How does a nanobody hold on to a helical surface where greasy side chains lie among charged ones? Burying hydrocarbon is generally favorable, but burying a charge means replacing the water around it. That is the problem posed by this site on the flagellar protein FliJ from Alphaproteobacteria.

Target sequence: MYKFRVEEKQKELGFVTAMIADLELQLGKLEAEIPNEHKVARNSPQEAGVLFGNYLAHYFLRKEQFNHAIAELEEKLMTIQSELQDKFKDYKSIELTINSRINSENLELQKIEQSYIDEIAIENFRRISRK

Starting nanobody (VHH): EVQLVESGGGQVETGGSLRLSCQASGSLSSALAIAWFRQRPGKEREFVATILIRVGITTYGSSVKGRFTISRDNAKSTVYLQMNSLKPEDTAVYYCYALARLDNSWGQGTQVTVSS

The two are predicted to dock like this:
């Protein structure tokens, strides 16, 4: 039961971490488009200045949305990390209360650490999931 | 806490289509993300698709990418999963999940059965 609770929180941590990384990547792509949009505007008729201005206004609105979403997810991430830390302490406390499983404590900690390392696959999922 | 109710499950032949709905008890804006997970017989629950509510970005599991589409209707507080080109391997209980600031929520699940 306590190991299951830790594993569930680790999955939530990975899910939120992947979403933050995805947002940061998408924001970077949006920022990288600015030089090309400016170049296109310079090479166009007189109305191109208005079109580039409209693009920039839209860009700044979208950037604000991304930053706000990232901040919300970072706040959620901090909450999940705090809850995971508390559940891990509960797990260790119960193990010690059983008063016999010193050898198994290291094995269970390694399982938890391995589950955290498995979250590295989330970045691969993020890269694979992108168009 | 956001309450979630799934619907739209059922039985369909291989190659068929279904659309699942997940209706939230309040505004979708109270959630950070809405996702679909599924549990195939004898397997652990696995990720299917998610939509980030504020920005509308969608992400798909590799086994469903190109066949499934997640979308939303904010006015109806509903997220949809359009499932096309269904395979027997897609047979599962499909769960809606809400990631929220305080409490996360799971729906009760809806059965999808794809017959050969």
């Amino acid at each position: 039961m306590y190991k299951f609770r830790v594993e569930e929180k680790q999955k939530e941590l990975g899910f939120v971490t992947a979403m933050i990384a995805d947002l940061e990547l998408q924001l970077g792509k949006l920022e990288a488009e600015i030089p090309n949009e400016h170049k296109v505007a310079r090479n166009s008729p007189q109305e191109a200045g208005v079109l580039f201005g409209n693009y920039l206004a839209h860009y700044f609105l979208r950037k604000e949305q991304f930053n706000h979403a990232i901040a919300e997810l970072e706040e959620k991430l901090m909450t999940i990390q705090s809850e995971l830390q508390d559940k891990f302490k509960d797990y260790k406390s119960i193990e010690l209360t059983i008063n016999s499983r010193i050898n198994s404590e290291n094995l269970e900690l390694q399982k938890i650490e391995q589950s955290y390392i498995d979250e590295i696959a989330i970045e691969n999922f993020r890269r694979i999931s992108r168009k | 806490e956001v309450q979630l109710v799934e619907s739209g499950g059922g039985q369909v032949e291989t190659g068929g289509s279904l659309r699942l709905s997940c209706q939230a008890s309040g505004s979708l804006s109270s959630a950070l993300a809405i996702a679909w997970f599924r549990q195939r017989p004898g397997k652990e629950r696995e990720f299917v698709a998610t939509i980030l509510i504020r920005v509308g970005i969608t992400t798909y599991g590799s086994s469903v990418k190109g066949r499934f589409t997640i979308s939303r209707d904010n006015a109806k507080s509903t997220v949809y999963l359009q499932m096309n080109s269904l395979k027997p391997e897609d047979t599962a209980v499909y769960y809606c999940y809400a990631l929220a600031r305080l409490d996360n929520s799971w729906g009760q699940g809806t059965q999808v059965t794809v017959s050969s």

Numbering is sequential along each chain, with no antibody scheme applied. Every structure and outcome here is computed, and none is measured at the bench. Changes are always in the binder, and each candidate is compared with the current lead, initially the starting design.

## Candidate 1: CDR3

Do p.Leu99Arg and p.Arg101Ala reduce affinity for the target?

Prediction: Yes, greatly. In the lead, Leu99 rests against target Val16 and Lys76, and Arg101 forms a salt bridge with Glu72. The variant docks differently: Arg99 lies on target Ile20 and pairs with Glu24 and Glu74, while Ala101 only grazes Glu74. New salt bridges apparently cannot make up for the original fit. The starting design stays.

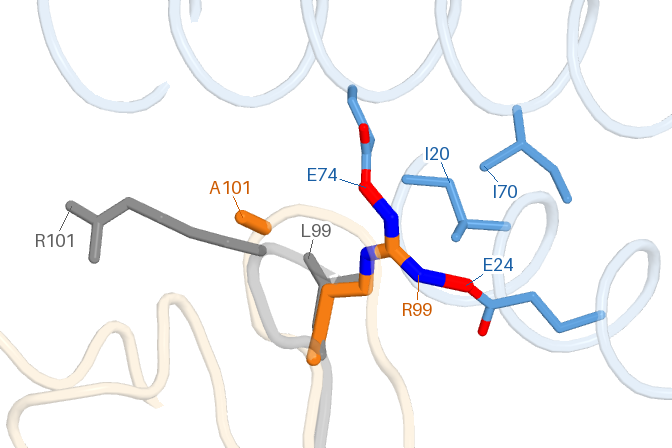
p.Leu99Arg and p.Arg101Ala near target Ile20, Glu24 and Glu74, the old binder overlaid on the new pose, with old side chains gray, new ones orange and target residues blue. Dashes in these pictures mark polar contacts in a single prediction; only those that persist from model to model count as bonds in the text.

## Candidate 2: CDR3

Do p.Leu102Val and p.Asn104Ser cost us anything in binding?

Prediction: No, binding improves. Asn104 hydrogen-bonds to target Glu12 and Lys76; Ser104 keeps only the Glu12 bond. Position 102 remains marginal. Elsewhere, the backbone of binder Thr58 gains a hydrogen bond to Gln26, Thr59 meets Asp22, and Leu99 meets Glu12. The smaller side chains may let the whole binder settle closer. Both changes enter the current lead.

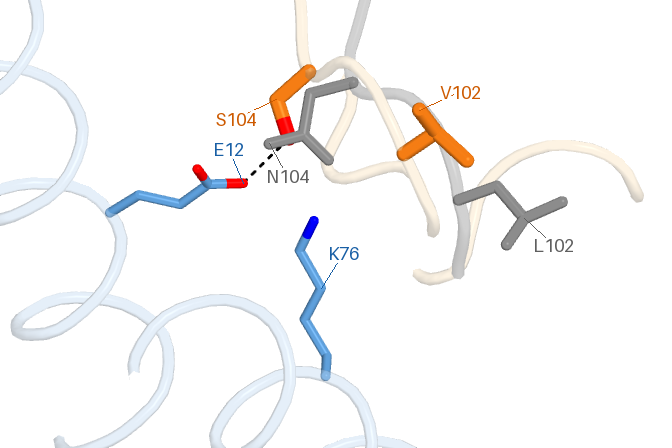
p.Asn104Ser and p.Leu102Val with target Glu12 and Lys76.

## Candidate 3: CDR2

Is the variant with p.Thr50Ser and p.Thr58Val a tighter or a looser binder?

Prediction: Neither; it roughly matches the lead. Losing a methyl group at 50 thins the contact with target Met19, while binder Leu52 picks up Met19 and releases Leu73. Val58 keeps the bond to Gln26, which uses the backbone and needs no threonine hydroxyl. Neither change is kept.

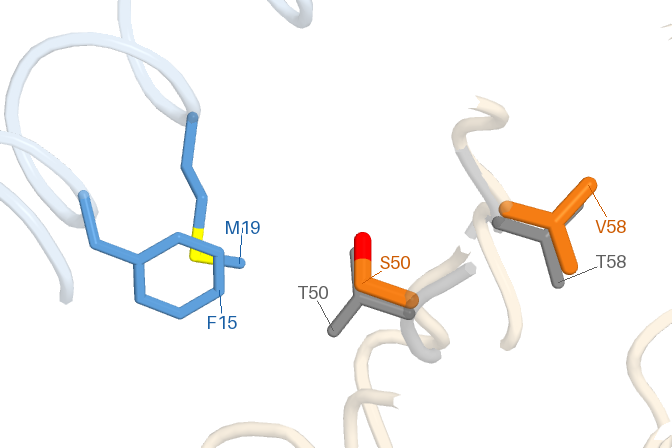
p.Thr50Ser and p.Thr58Val with target Phe15 and Met19.

## Candidate 4: CDR3

After p.Arg101Lys and p.Ser104Lys, does binding go down?

Prediction: Yes, it goes down. Lys101 keeps the backbone bond to target Lys76 but lacks arginine's salt bridge to Glu72. Lys104 replaces serine's hydrogen bond to Glu12 with a salt bridge, yet also sits close to target Lys9. Repulsion there may offset the attraction, though the two changes cannot be separated. The lead stands.

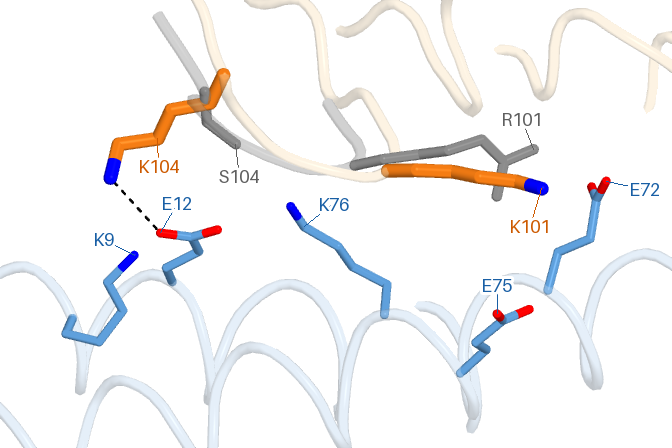
p.Arg101Lys and p.Ser104Lys with target Lys9, Glu12, Glu72 and Lys76.

## Candidate 5: CDR3

Is binding lower or higher after p.Val102Tyr and p.Ser104Ala?

Prediction: Essentially the same. Tyr102, like valine, only brushes the target, and Ala104 touches Glu12 without a hydrogen bond. Binder Arg101 loses its Glu72 bridge and Leu52 its Leu73 contact, while the Asp103 backbone gains a bond to Lys76. Neither the serine hydroxyl nor that bridge seems indispensable. We keep the lead.

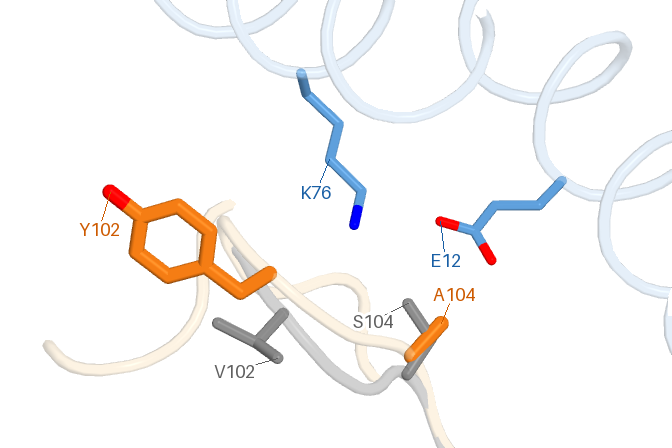
p.Val102Tyr and p.Ser104Ala with target Glu12 and Lys76.

## Candidate 6: CDR3

Do p.Tyr97Arg and p.Leu99Met reduce affinity?

Prediction: Yes, they reduce it. Tyr97 lies against target Phe15, whereas Arg97 turns to pair with Glu12. Met99 retains Lys76 but exchanges leucine's Glu12 and Val16 contacts for Phe15 and Met19. Binder Arg101 also gains a bridge to Glu75. Aromatic packing and leucine's shape may be worth more here than added ion pairs. Both changes are dropped.

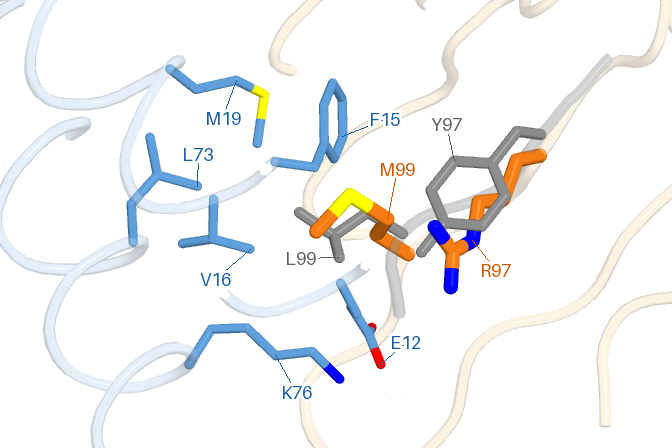
p.Leu99Met and p.Tyr97Arg with target Glu12, Phe15, Val16 and Met19.

## Candidate 7: CDR1 and CDR2

Do p.Ala35His and p.Thr58Pro cost us binding?

Prediction: Yes, heavily, and no reliable complex emerges. In the lead, Ala35 just reaches target Phe15, and the Thr58 backbone bonds to Gln26. Histidine may crowd the first spot, while proline has no amide hydrogen and restricts the backbone. Without a trustworthy structure, these remain guesses. The lead is unchanged.

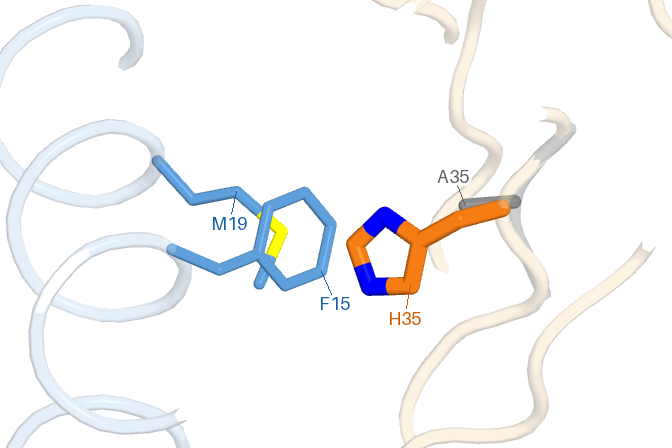
p.Ala35His near target Phe15 and Met19, with the variant overlaid on the earlier design's pose.

## Candidate 8: CDR1 and CDR2

With p.Leu32Ile and p.Leu52Phe, is the binder tighter or looser?

Prediction: Tighter. Ile32 keeps leucine's contacts with target Glu72 and Lys76. Leu52 touches Leu23 and Leu73; Phe52 covers both, plus Met19 and Ala69. Binder Phe47, Val55 and Leu99 gain contact with Met19, His68 and Phe15 respectively, although Thr59 loses a hydrogen bond to Asp22. A broad ring plausibly fills this hydrophobic patch better, but its effect is not isolated. The pair becomes part of the current lead.

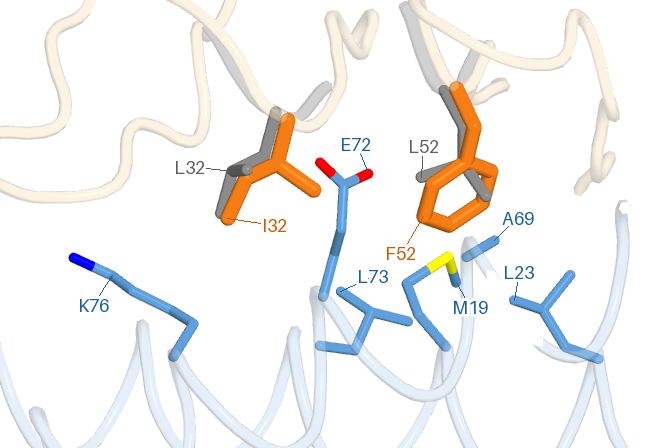
p.Leu52Phe and p.Leu32Ile with target Met19, Leu23, Ala69, Glu72, Leu73 and Lys76.

## Candidate 9: CDR3

Does binding fall after p.Arg101Leu and p.Asp103Gly?

Prediction: No, it stays about level. Arg101 bridges target Glu72 and Glu75; Leu101 instead leans on Glu75 and keeps the backbone bond to Lys76. Binder Arg54 takes up a bridge to Glu72, perhaps compensating, while Val102 loses its backbone bond to Lys76. Neither residue at 103 makes a lasting contact. The lead remains.

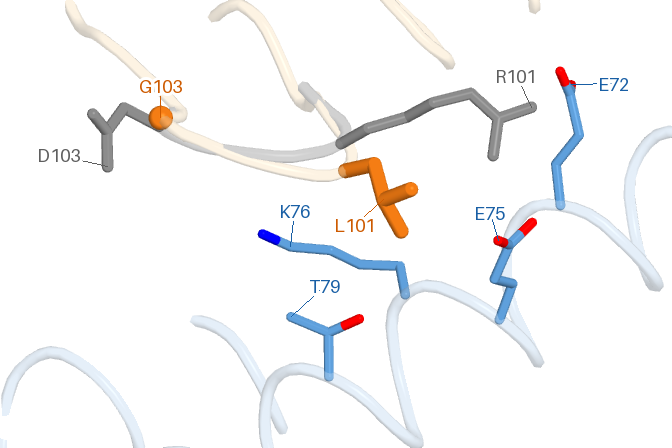
p.Arg101Leu and p.Asp103Gly with target Glu72, Glu75 and Lys76.

## Candidate 10: CDR3

Is binding lower or higher with p.Arg101Leu and p.Val102Tyr?

Prediction: Neither, to any clear degree. Leu101 again trades two salt bridges for packing on target Glu75. Tyr102 lacks valine's backbone bond to Lys76 and only skims the surface. Binder Tyr97 gains a hydrogen bond to Glu12, while Ala35 and Leu99 leave Phe15. A positive charge at 101 therefore looks optional. Nothing is carried forward.

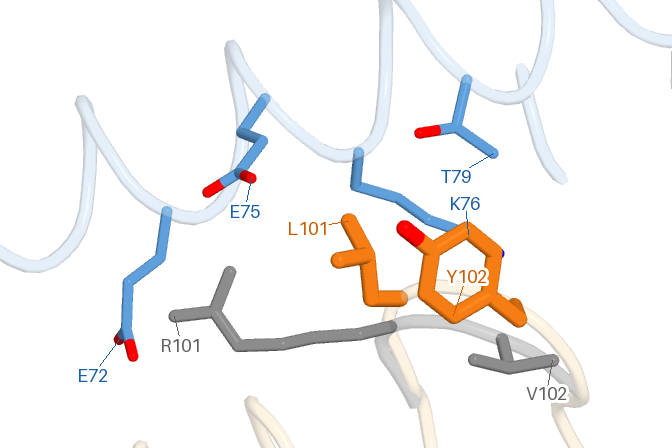
p.Arg101Leu and p.Val102Tyr with target Glu72, Glu75, Lys76 and Thr79.

## Candidate 11: CDR1 and CDR2

Do p.Ile32Ala and p.Phe52Asp reduce affinity?

Prediction: Yes, drastically, with no dependable docking arrangement. Alanine has little of the bulk that Ile32 sets against target Glu72 and Lys76. Aspartate puts a charge where Phe52 meets Met19, Leu23, Ala69 and Leu73, none of whose side chains can replace its water. Either could plausibly undo the interface. We retain the lead.

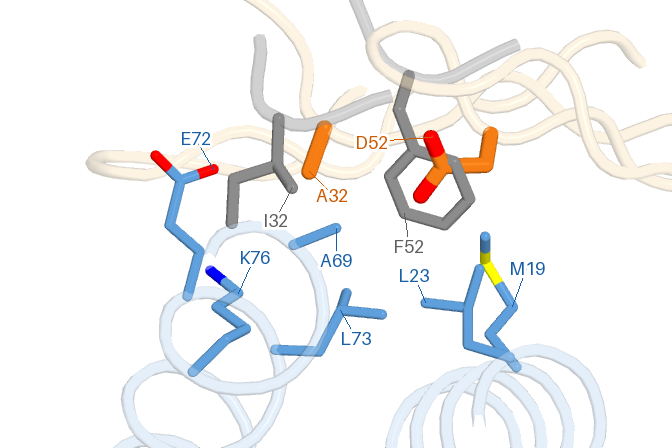
p.Phe52Asp and p.Ile32Ala with target Met19, Leu23, Ala69, Glu72, Leu73 and Lys76.

## Candidate 12: CDR2 and CDR3

Is there a binding cost to p.Arg54Lys and p.Asp103Gly?

Prediction: No appreciable cost; binding holds. Lys54 rests on target His68 as arginine does, suggesting that either long side chain will serve. Gly103 gains a backbone bond to Lys76 as binder Val102 loses one, an apparently even exchange. The lead does not change.

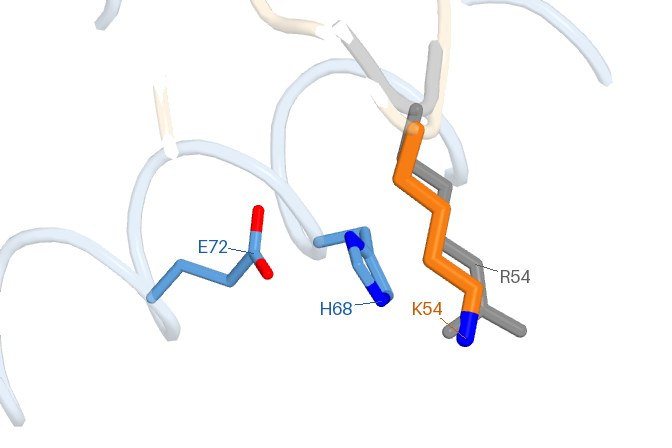
p.Arg54Lys with target His68 and Glu72.

## Candidate 13: CDR2 and CDR3

Do p.Val55Asn and p.Arg101Ser make a tighter or a looser binder?

Prediction: Looser. Val55 packs against target Gln65 and His68; Asn55 hydrogen-bonds to His68 and the Gln65 backbone. Ser101 keeps the backbone bond to Lys76 but loses both salt bridges, without leucine's replacement packing. Binder Phe52 also slips off Met19. Lost surface contact may outweigh the new bonds. Neither change is adopted.

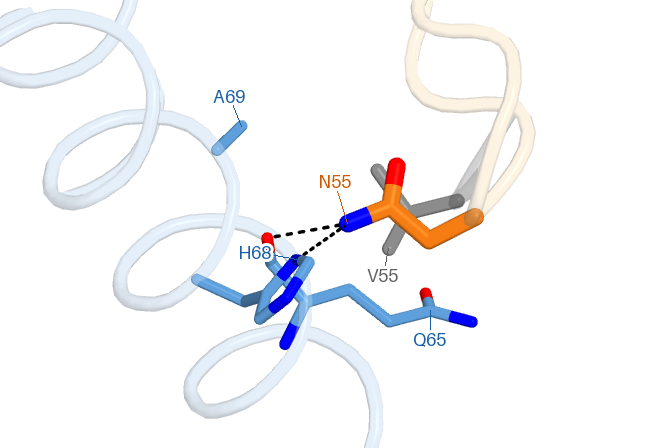
p.Val55Asn with target Gln65, His68 and Ala69.

## Candidate 14: CDR2

Does binding go down after p.Phe52Asn and p.Arg54Pro?

Prediction: Yes, steeply. Asn52 scarcely reaches the four target residues that phenylalanine covers, and Pro54 gives up His68 and only brushes Glu72. Neighboring contacts rearrange, with binder Phe47 leaving Met19 and Ala33 meeting it. A small polar residue seems poorly suited to this patch even without a charge, although proline may also distort the loop. The lead stays.

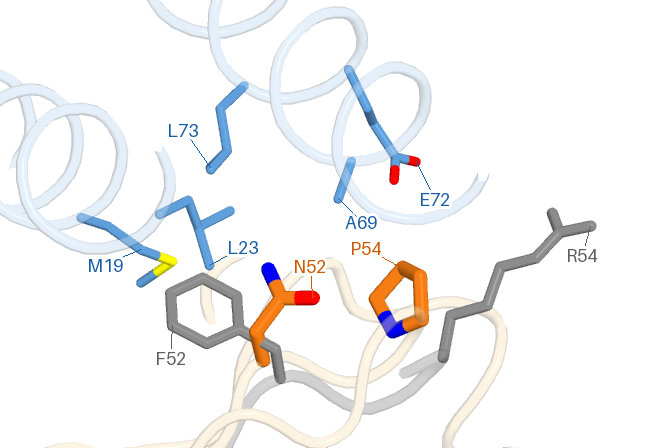
p.Phe52Asn and p.Arg54Pro with target Met19, Leu23, Ala69, Glu72 and Leu73, the old binder overlaid on the new pose.

## Candidate 15: CDR2 and CDR3

Is binding lower or higher after p.Val55Glu and p.Ala100Leu?

Prediction: About the same. Glu55 keeps valine's contact with target Gln65 and hydrogen-bonds to His68 and the Ala69 backbone, but approaches the like-charged Glu72. These effects may cancel, and polarity at 55 is evidently tolerable. Leu100 preserves alanine's backbone bond to Lys76 and adds no packing. The changes are not kept.

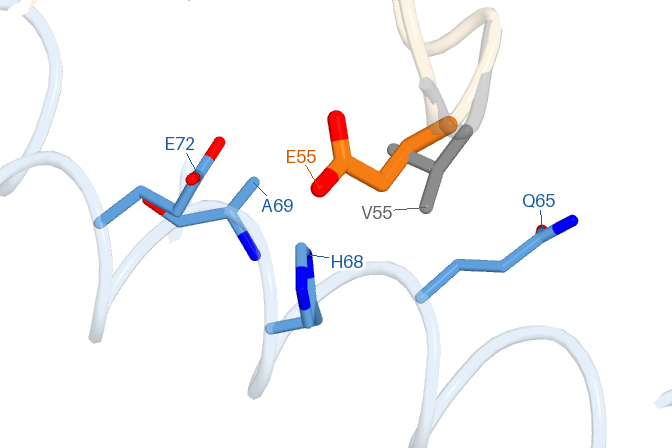
p.Val55Glu with target Gln65, His68, Ala69 and Glu72.

## What the target asks for

The best design overall is candidate 8, carrying p.Leu32Ile, p.Leu52Phe, p.Leu102Val and p.Asn104Ser. It is predicted to bind far better than the start, with moderate confidence in its modelled interface.

Final sequence: EVQLVESGGGQVETGGSLRLSCQASGSLSSAIAIAWFRQRPGKEREFVATIFIRVGITTYGSSVKGRFTISRDNAKSTVYLQMNSLKPEDTAVYYCYALARVDSSWGQGTQVTVSS

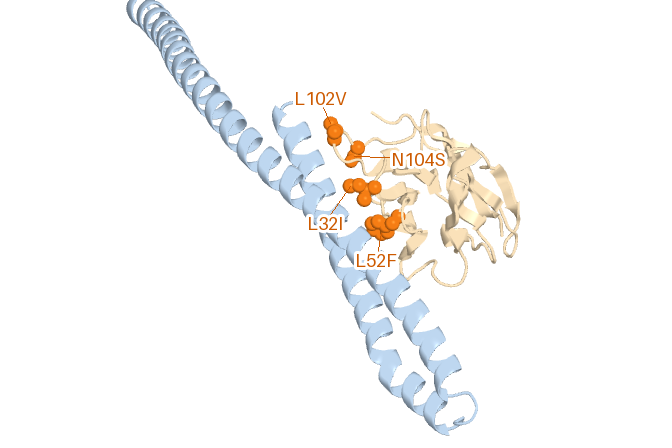
The final complex, target pale blue and binder pale orange, with side chains that differ from the start as orange spheres.

The predictions favor a hydrophobic center. Binder position 52 suits a large nonpolar ring over target Met19, Leu23, Ala69 and Leu73, flanked by a branched aliphatic residue at 32. Binder Phe37, Phe47, Tyr97 and Leu99 gather around target Phe15, with a small residue at 35.

At the edges, they favor backbone hydrogen bonds from binder 58 to target Gln26 and from binder 100–102 to Lys76, plus a small side chain at 104 beside Glu12. Arginine or leucine serves at 101, and 55, 100, 102 and 103 allow some variety.

Since all changes come in pairs, the warnings are inferences: avoid small polar or charged residues at 52, arginine at 97 or 99, lysine at 104 near target Lys9, and proline at 54 or 58. Above all, the predictions discourage giving up hydrophobic packing to gain a salt bridge.